# Design review: an antibody Fv against a Rieske domain-containing protein

Target, a Rieske domain-containing protein or one domain of it: MGVRIAGKKDVPEGGCIAVDTPDGRAVALFNVAGQIYALDNTCPHAGGPLGEGYLEDKTVTCPWHGWSFDVTTGECQNNPDAAAQCLKTTVQGEDVLID

Starting Fv: VH: QVQLQQSGAELVKPGASVKLSCKASGYTSTSYWIYWVKQRPGQGLEWIGEIRLLNDKTNFNEKFKSKATLTVDKSSSTAYMQLSSLTSEDSAVYYCTRWPPHDYWGQGTLVTVSA VL: DIQMTQSPASLSVSVGETVTITCRASENIDDALAWYQQKQGKSPQLLVYAADFLADGVPSRFSGSGSGTQYSLKINSLQSEDFGSYYCQHNIGHTWTFGGGTKLEIK

The predicted pose of the binder on its target:
């Protein structure tokens, strides 16, 4: 099964955080209407931390350069040839797990 | 509509401290950051630091790390910046702003440090 | 620290002219470049982010361009409301720096 990287309450509805996995991966977690989504935390533009971005609905805006991504698909609004990397997470009880 | 409303002008003595406020309204999320910017009369813009409403995380321009303290009150959506050990070099207009993708700026707070 | 060199420091131009303001970074900033306008006695306003994306509500006579270390703001067919000061600003990594500014004055 996966590894615990956060508690559900660490990611309030409409909020997002950046966390590191025990094996050193940087993960951004987003709560959209009660559902947890995950992206690689590294913005594909210049490496800004997506989990420290501004989340509105399903769109996160990187705090460094203002590129925006759909957190459910990784699609970028600013460049159709760019995408954030989606990661699979599961919620088990109060825990958010990643494989 | 997003708005940032800053506290009024301050006239203070050297060596004192002052606490400036920046009240945000119209936001739908607490994930945003409030950025603070200094502008001395006739000079350019200087980034001081930033604070995130969600978790109080801060980042600072190293130049201002010992000068400025940033806090937030989530219940009132208000960010605060305290400036300590004031000197004439601290006389400036101080802006709060939220960015990106759309910028929103407070109206600025004039701080005058006068012996 | 990445240094931002903005030029020119001031410009005196007439309504209807085309203006180009430049910003040079001391190292590659990967389009991490914004442009702001500040009118006398007012707060700055974002014009361009990520080098070439216009902020909402900004007239199409403004455009940003550049890559690597060289960036420009262009104003086509200058209007009377465009006079004021202009600043570039970068953020790559954890460092934020504004350029020195360009004062755009009516001739």

The site combined target strands carrying Gly14, Cys16, Tyr54, Thr61 and Gly66 with loops presenting Pro12, His45, Glu52, Pro63, Trp64, His65 and Asn78. The starting heavy chain covered target Glu52, Tyr54 and the stretch from Thr61 to Gly66, while the light chain met His45, Trp64, His65 and Asn78.

All structures and outcomes here came from computational prediction, and no binding was measured. Numbering is sequential along each chain and follows no antibody scheme.

## Heavy-chain Tyr35His and Arg52Phe

Heavy-chain Tyr35 in CDR-H1 grazed target Pro63. Arg52 in CDR-H2 lay against target Glu52 and hydrogen-bonded to the target backbone at Cys16, Gly51 and Gly53. Predicted binding was about the same, so the starting design remained the current lead. The phenylalanine kept only the Glu52 packing, suggesting that the arginine's hydrogen bonds were dispensable.

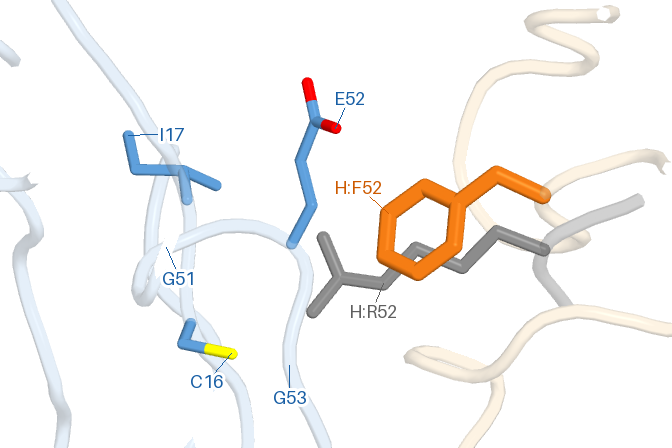
Heavy-chain Arg52Phe, with the old side chain in gray, the new in orange, and target residues including Cys16 and Glu52 in blue. Here and below, any dashes link polar atoms that lie close in one sampled model; the description keeps to bonds found in a majority of the models.

## Heavy-chain Arg52Met and light-chain Ala32Gly

The same arginine was replaced along with light-chain Ala32, which rested on target His65 from CDR-L1. This variant was predicted to bind far better and became the current lead.

The methionine packed against target Glu52 without the backbone hydrogen bonds. The glycine only brushed target His65, which gained a contact with light-chain Ala50. Removing a methyl group may have let the light chain settle around the histidine, and flexible methionine may have cost less to bury than charged arginine. Neither substitution was tested alone.

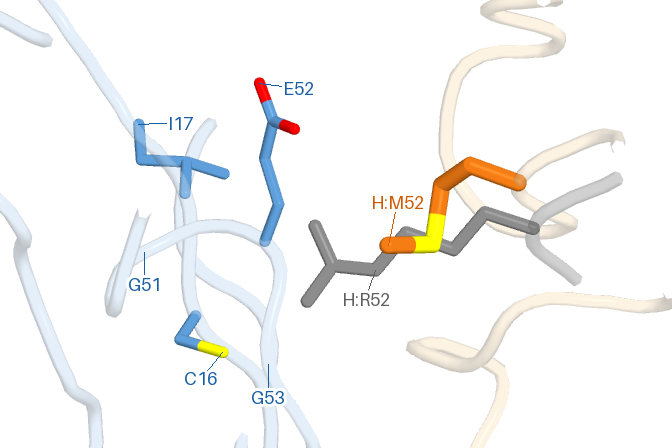
Heavy-chain Arg52Met beside target Cys16, Gly51, Glu52 and Gly53.

## Heavy-chain Tyr27Val and light-chain Asp31Glu

Heavy-chain Tyr27 in CDR-H1 leaned on target Tyr54, and light-chain Asp31 in CDR-L1 skimmed target His45. The pair left predicted binding essentially unchanged and was not kept. The valine made no consistent contact, the glutamate stayed peripheral, and light-chain Ala50 left target His65. The lost contacts were probably minor.

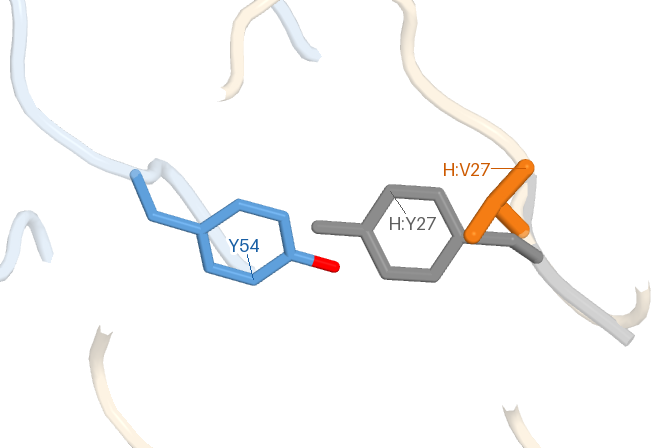
Heavy-chain Tyr27Val near target Tyr54.

## Heavy-chain Tyr35Gln and Pro100Arg

Heavy-chain Tyr35 scarcely reached target Pro63, whereas Pro100 in CDR-H3 sat against both target Thr61 and Pro63. The variant was predicted to bind far worse than the current lead and could not be placed reliably on the target. Since position 35 had tolerated histidine, the likelier cause was exchanging a compact, rigid proline for a long, charged arginine.

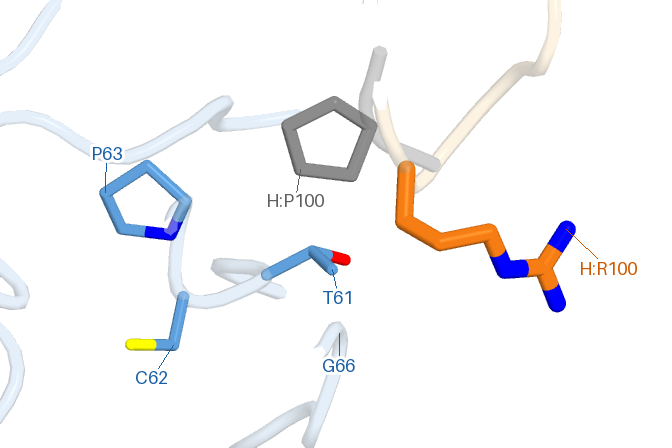
Heavy-chain Pro100Arg, overlaid on the earlier design's pose, with target Thr61 and Pro63.

## Heavy-chain Pro101Met and light-chain Phe53Ile

Heavy-chain Pro101 in CDR-H3 contacted target Tyr54 and Thr61, and light-chain Phe53 in CDR-L2 covered target Asn78. Predicted binding fell sharply, and no dependable bound arrangement emerged. Losing the proline may have loosened CDR-H3, although losing the flat aromatic ring could also have contributed.

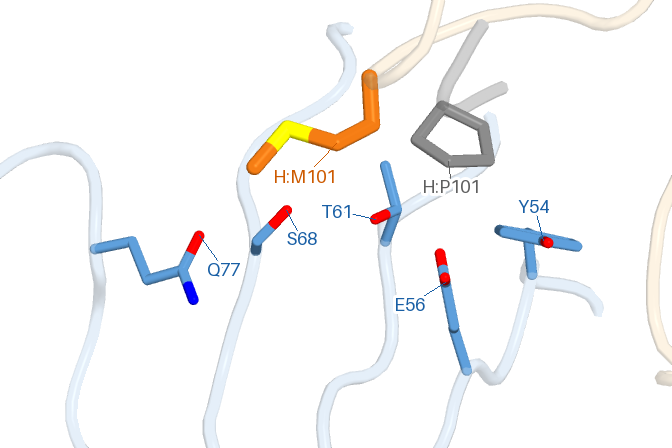
Heavy-chain Pro101Met near target Tyr54, Glu56 and Thr61.

## Heavy-chain Ser29Val and Trp33Arg

In CDR-H1, Ser29 lightly touched target Gly14 and Tyr54, while Trp33 lay against target Glu52 and hydrogen-bonded to its backbone. With both replaced, the Fv was predicted to bind far worse.

The arginine kept that hydrogen bond, added a salt bridge to Glu52 and reached target Pro63. The valine had no stable contact, however, and heavy-chain Leu54 and Lys57 lost their packing against target Pro12 and Glu52, respectively. Charge pairing may have been a poor replacement for the broad indole ring.

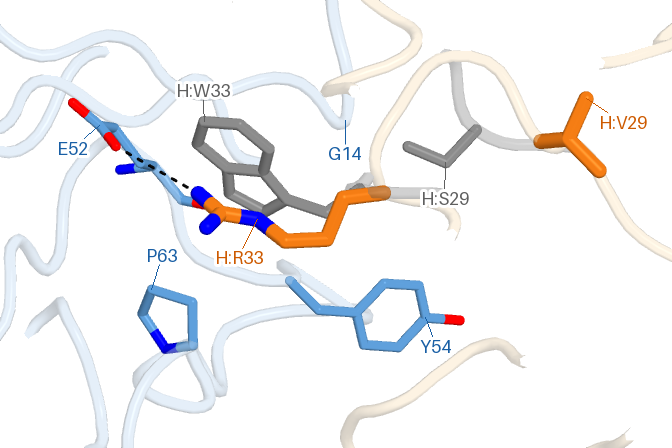
Heavy-chain Trp33Arg and Ser29Val with target Gly14, Glu52, Tyr54 and Pro63.

## Heavy-chain Trp33Ile and Trp99Leu

Heavy-chain Trp33 held target Glu52, and Trp99 in CDR-H3 spanned target Trp64, His65 and Gly66. Much worse binding was predicted, with the Fv's position left uncertain. Both replacements were hydrophobic, so ring size, shape or hydrogen bonding probably mattered at one or both positions.

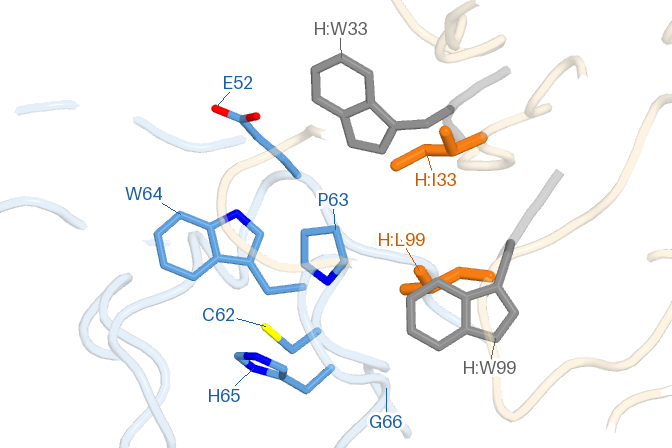
Heavy-chain Trp99Leu and Trp33Ile with target Glu52 and Cys62 through Gly66.

## Heavy-chain Trp99Gly and light-chain Gly32Arg

Both original residues bordered target His65, the tryptophan closely and the glycine marginally. The variant was predicted to bind far worse and gave no trustworthy model of the complex. Removing the indole could have left a gap, while the arginine could have crowded the same target loop.

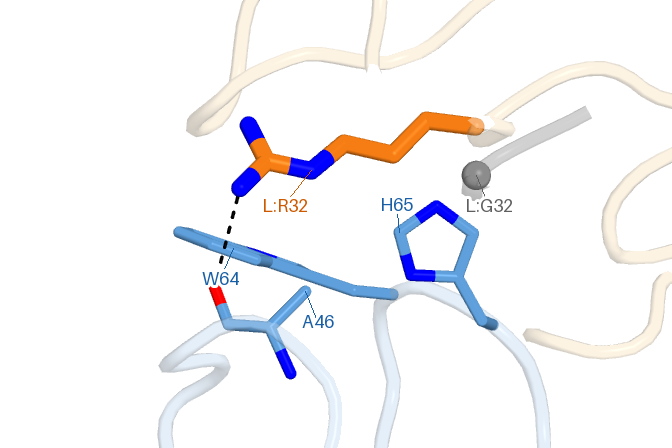
Light-chain Gly32Arg beside target Ala46, Trp64 and His65.

## Light-chain Asp31Asn and Gly32Ser

These CDR-L1 neighbors made glancing contacts with target His45 and His65, respectively. The variant was predicted to bind worse than the current lead.

The asparagine remained peripheral, while the serine packed against target His65 and hydrogen-bonded to it. Light-chain Asn91 also gained a bond to that histidine, but light-chain Ala50 and heavy-chain Tyr27 and Leu54 lost their packing. Even a small side chain at light-chain position 32 may have shifted the Fv unfavorably.

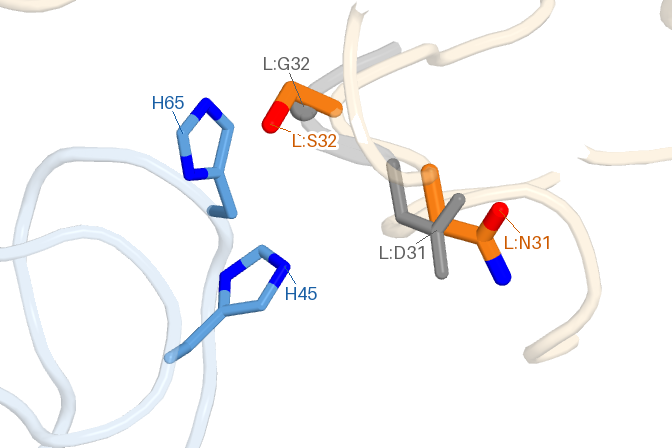
Light-chain Gly32Ser and Asp31Asn with target His45 and His65.

## Heavy-chain Trp99Asp and light-chain Tyr49Trp

Heavy-chain Trp99 covered target Trp64 through Gly66, and light-chain framework residue Tyr49 also met Gly66. Replacing them made predicted binding far worse.

The aspartate contacted target Tyr54 instead, and the new tryptophan touched target Gly66 and Asn78. Both CDR-H3 prolines lost target Thr61, and heavy-chain Pro101 also lost Tyr54. A small, charged residue in place of the indole probably disturbed the seating of CDR-H3.

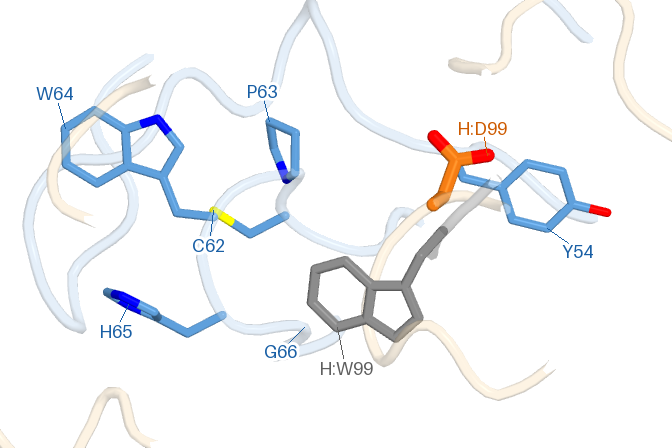
Heavy-chain Trp99Asp with target Tyr54, Trp64, His65 and Gly66.

## Heavy-chain Tyr32Met and light-chain Thr95Val

Heavy-chain Tyr32 in CDR-H1 rested against target Tyr54, while light-chain Thr95 in CDR-L3 had no persistent target contact. Predicted to bind better, this variant became the current lead.

The methionine preserved the Tyr54 packing, and the valine stayed off the target. Heavy-chain Tyr27 and light-chain Ala50 lost packing, and light-chain Asn91 lost a hydrogen bond to the backbone of target Trp64. Methionine often fits well against aromatic rings, but the contacts did not explain the gain.

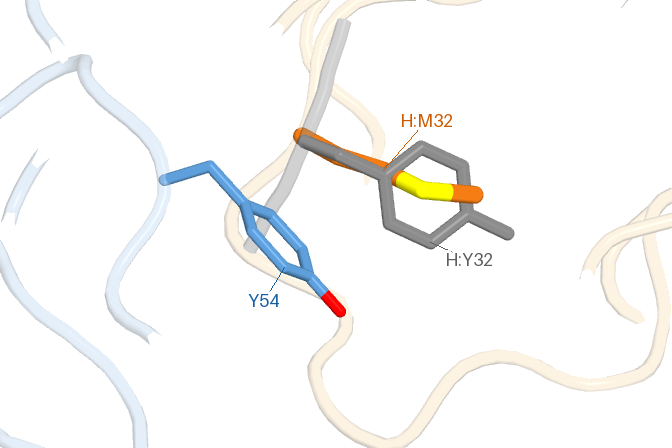
Heavy-chain Tyr32Met beside target Tyr54.

## Heavy-chain Thr28Lys and light-chain Ile92Lys

Heavy-chain Thr28 in CDR-H1 just reached target Tyr54, and light-chain Ile92 in CDR-L3 brushed target Trp64. The Fv with both lysines was predicted to bind better and took over as the current lead.

Heavy-chain Lys28 hydrogen-bonded to target Tyr54 through its own backbone. Light-chain Lys92 made no lasting contact, though nearby light-chain His90 now packed against target His65. Neither lysine formed a salt bridge with the target, so the benefit may have come from adjustments in the loops.

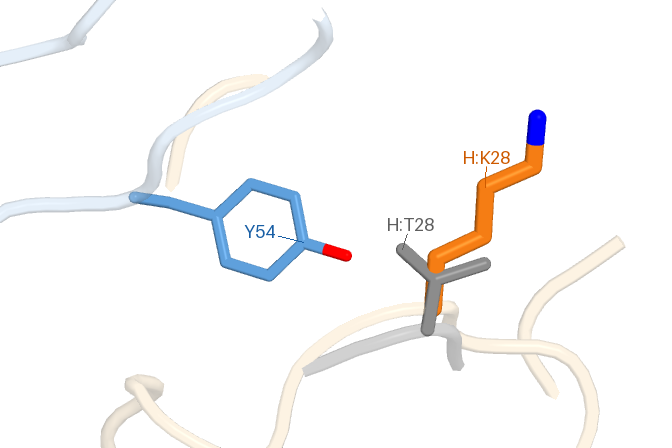
Heavy-chain Thr28Lys beside target Tyr54.

## Heavy-chain Tyr35Trp and Pro101Gln

Heavy-chain Tyr35 lay at the edge of target Pro63, and heavy-chain Pro101 pressed against target Tyr54 and Thr61. A large loss of binding was predicted.

The tryptophan found no steady partner, and the glutamine only grazed target Glu56 and Thr61. Heavy-chain Trp99 traded packing on target Gly66 for Pro63, and the recently gained heavy-chain Lys28 and light-chain His90 contacts disappeared. New light-chain contacts apparently did not compensate. As with Pro101Met, removing the proline may have altered the shape of CDR-H3.

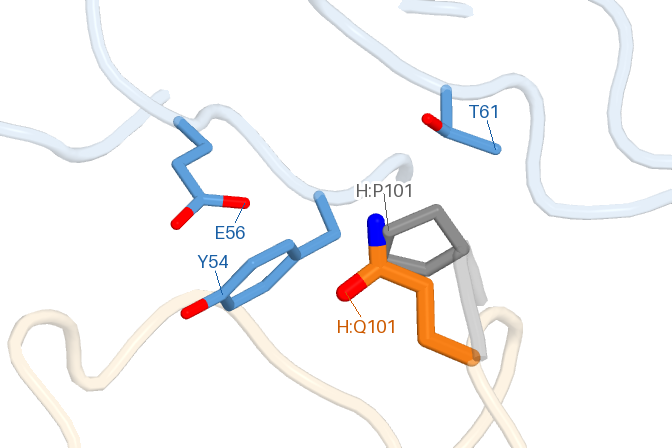
Heavy-chain Pro101Gln with target Tyr54, Glu56 and Thr61.

## Light-chain His90Tyr and His94Tyr

In CDR-L3, His90 contacted target His65, and His94 hydrogen-bonded to target Glu52. The variant was predicted to bind about as well as the current lead and was not carried forward. Both tyrosines retained these roles, suggesting that either polar ring could serve. Light-chain Tyr94 also reached target Pro49 and Trp64, while heavy-chain Ser29 lost its bond to target Gly14.

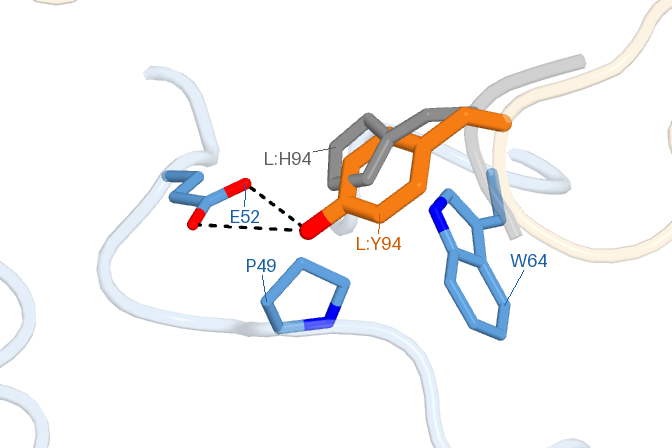
Light-chain His94Tyr with target Pro49, Glu52 and Trp64.

## Heavy-chain Met52Lys and Trp99Phe

In the current lead, heavy-chain Met52 lay against target Glu52, while heavy-chain Trp99 covered target Gly66 and hydrogen-bonded to the backbone of target Pro63. This pair of substitutions gave far worse predicted binding.

The lysine exchanged Glu52 packing for a hydrogen bond to the target backbone at Gly51. The phenylalanine met target Trp64 and bonded through its own backbone to target Tyr54, which lost its bond to heavy-chain Lys28. The missing indole NH, the restored charge at heavy-chain position 52, or both could have been responsible.

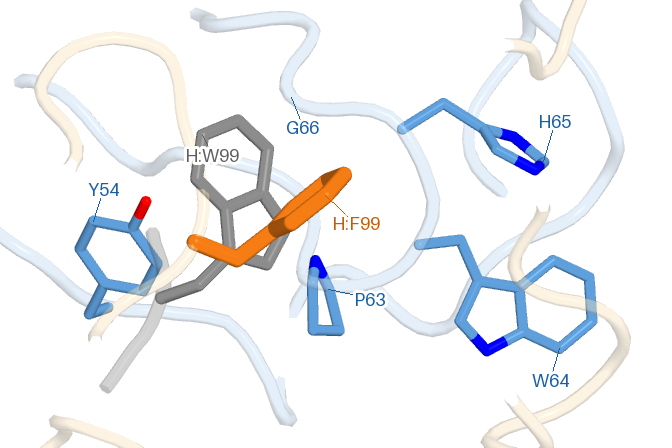
Heavy-chain Trp99Phe with target Tyr54, Pro63, Trp64 and Gly66.

## Heavy-chain Pro100Thr and light-chain Phe53Tyr

Heavy-chain Pro100 nestled among target Tyr54, Thr61 and Pro63, and light-chain Phe53 rested on target Asn78. The variant was predicted to bind far worse.

The threonine retained only Tyr54, and heavy-chain Lys28 and Trp99 lost their hydrogen bonds. The tyrosine kept the Asn78 packing and added a bond to its backbone, while heavy-chain Arg98 gained a salt bridge to target Glu56. With the light-chain contact preserved, loss of the proline seemed the likelier cause.

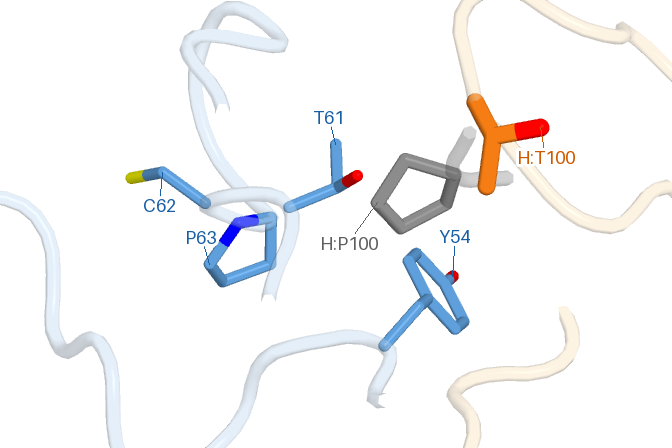
Heavy-chain Pro100Thr with target Tyr54, Thr61 and Pro63.

## The final design and the target's preferences

Best design overall: VH: QVQLQQSGAELVKPGASVKLSCKASGYKSTSMWIYWVKQRPGQGLEWIGEIMLLNDKTNFNEKFKSKATLTVDKSSSTAYMQLSSLTSEDSAVYYCTRWPPHDYWGQGTLVTVSA VL: DIQMTQSPASLSVSVGETVTITCRASENIDDGLAWYQQKQGKSPQLLVYAADFLADGVPSRFSGSGSGTQYSLKINSLQSEDFGSYYCQHNKGHVWTFGGGTKLEIK

This Fv carried heavy-chain Thr28Lys, Tyr32Met and Arg52Met with light-chain Ala32Gly, Ile92Lys and Thr95Val. It was predicted to bind far better than the starting design, and its interface was modelled with confidence.

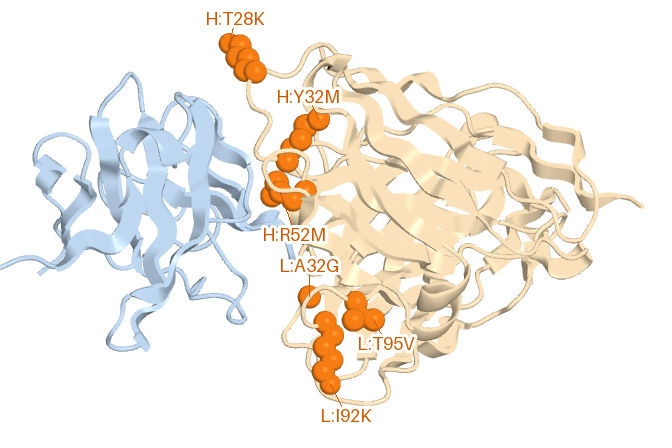
The final complex, with the target in pale blue, the Fv in pale orange and the substituted side chains as orange spheres.

The predictions favored a heavy-chain core of two tryptophans and two prolines: Trp33 against target Glu52, Trp99 along target Pro63 to Gly66, and Pro100 and Pro101 over target Tyr54 and Thr61. Every variant that altered this core was predicted to bind far worse, although substitutions always came in pairs and individual roles remained inferences.

Around the core, the predictions favored uncharged, flexible methionines at heavy-chain positions 32 and 52, against target Tyr54 and Glu52, and glycine at light-chain position 32 beside target His65. Lysines at heavy-chain 28 and light-chain 92 were favored together. Heavy-chain position 27 and light-chain positions 31, 90 and 94 tolerated some change.

The predictions argued against shrinking the core tryptophans, replacing the CDR-H3 prolines or enlarging light-chain Gly32, even when a new hydrogen bond or salt bridge came in exchange.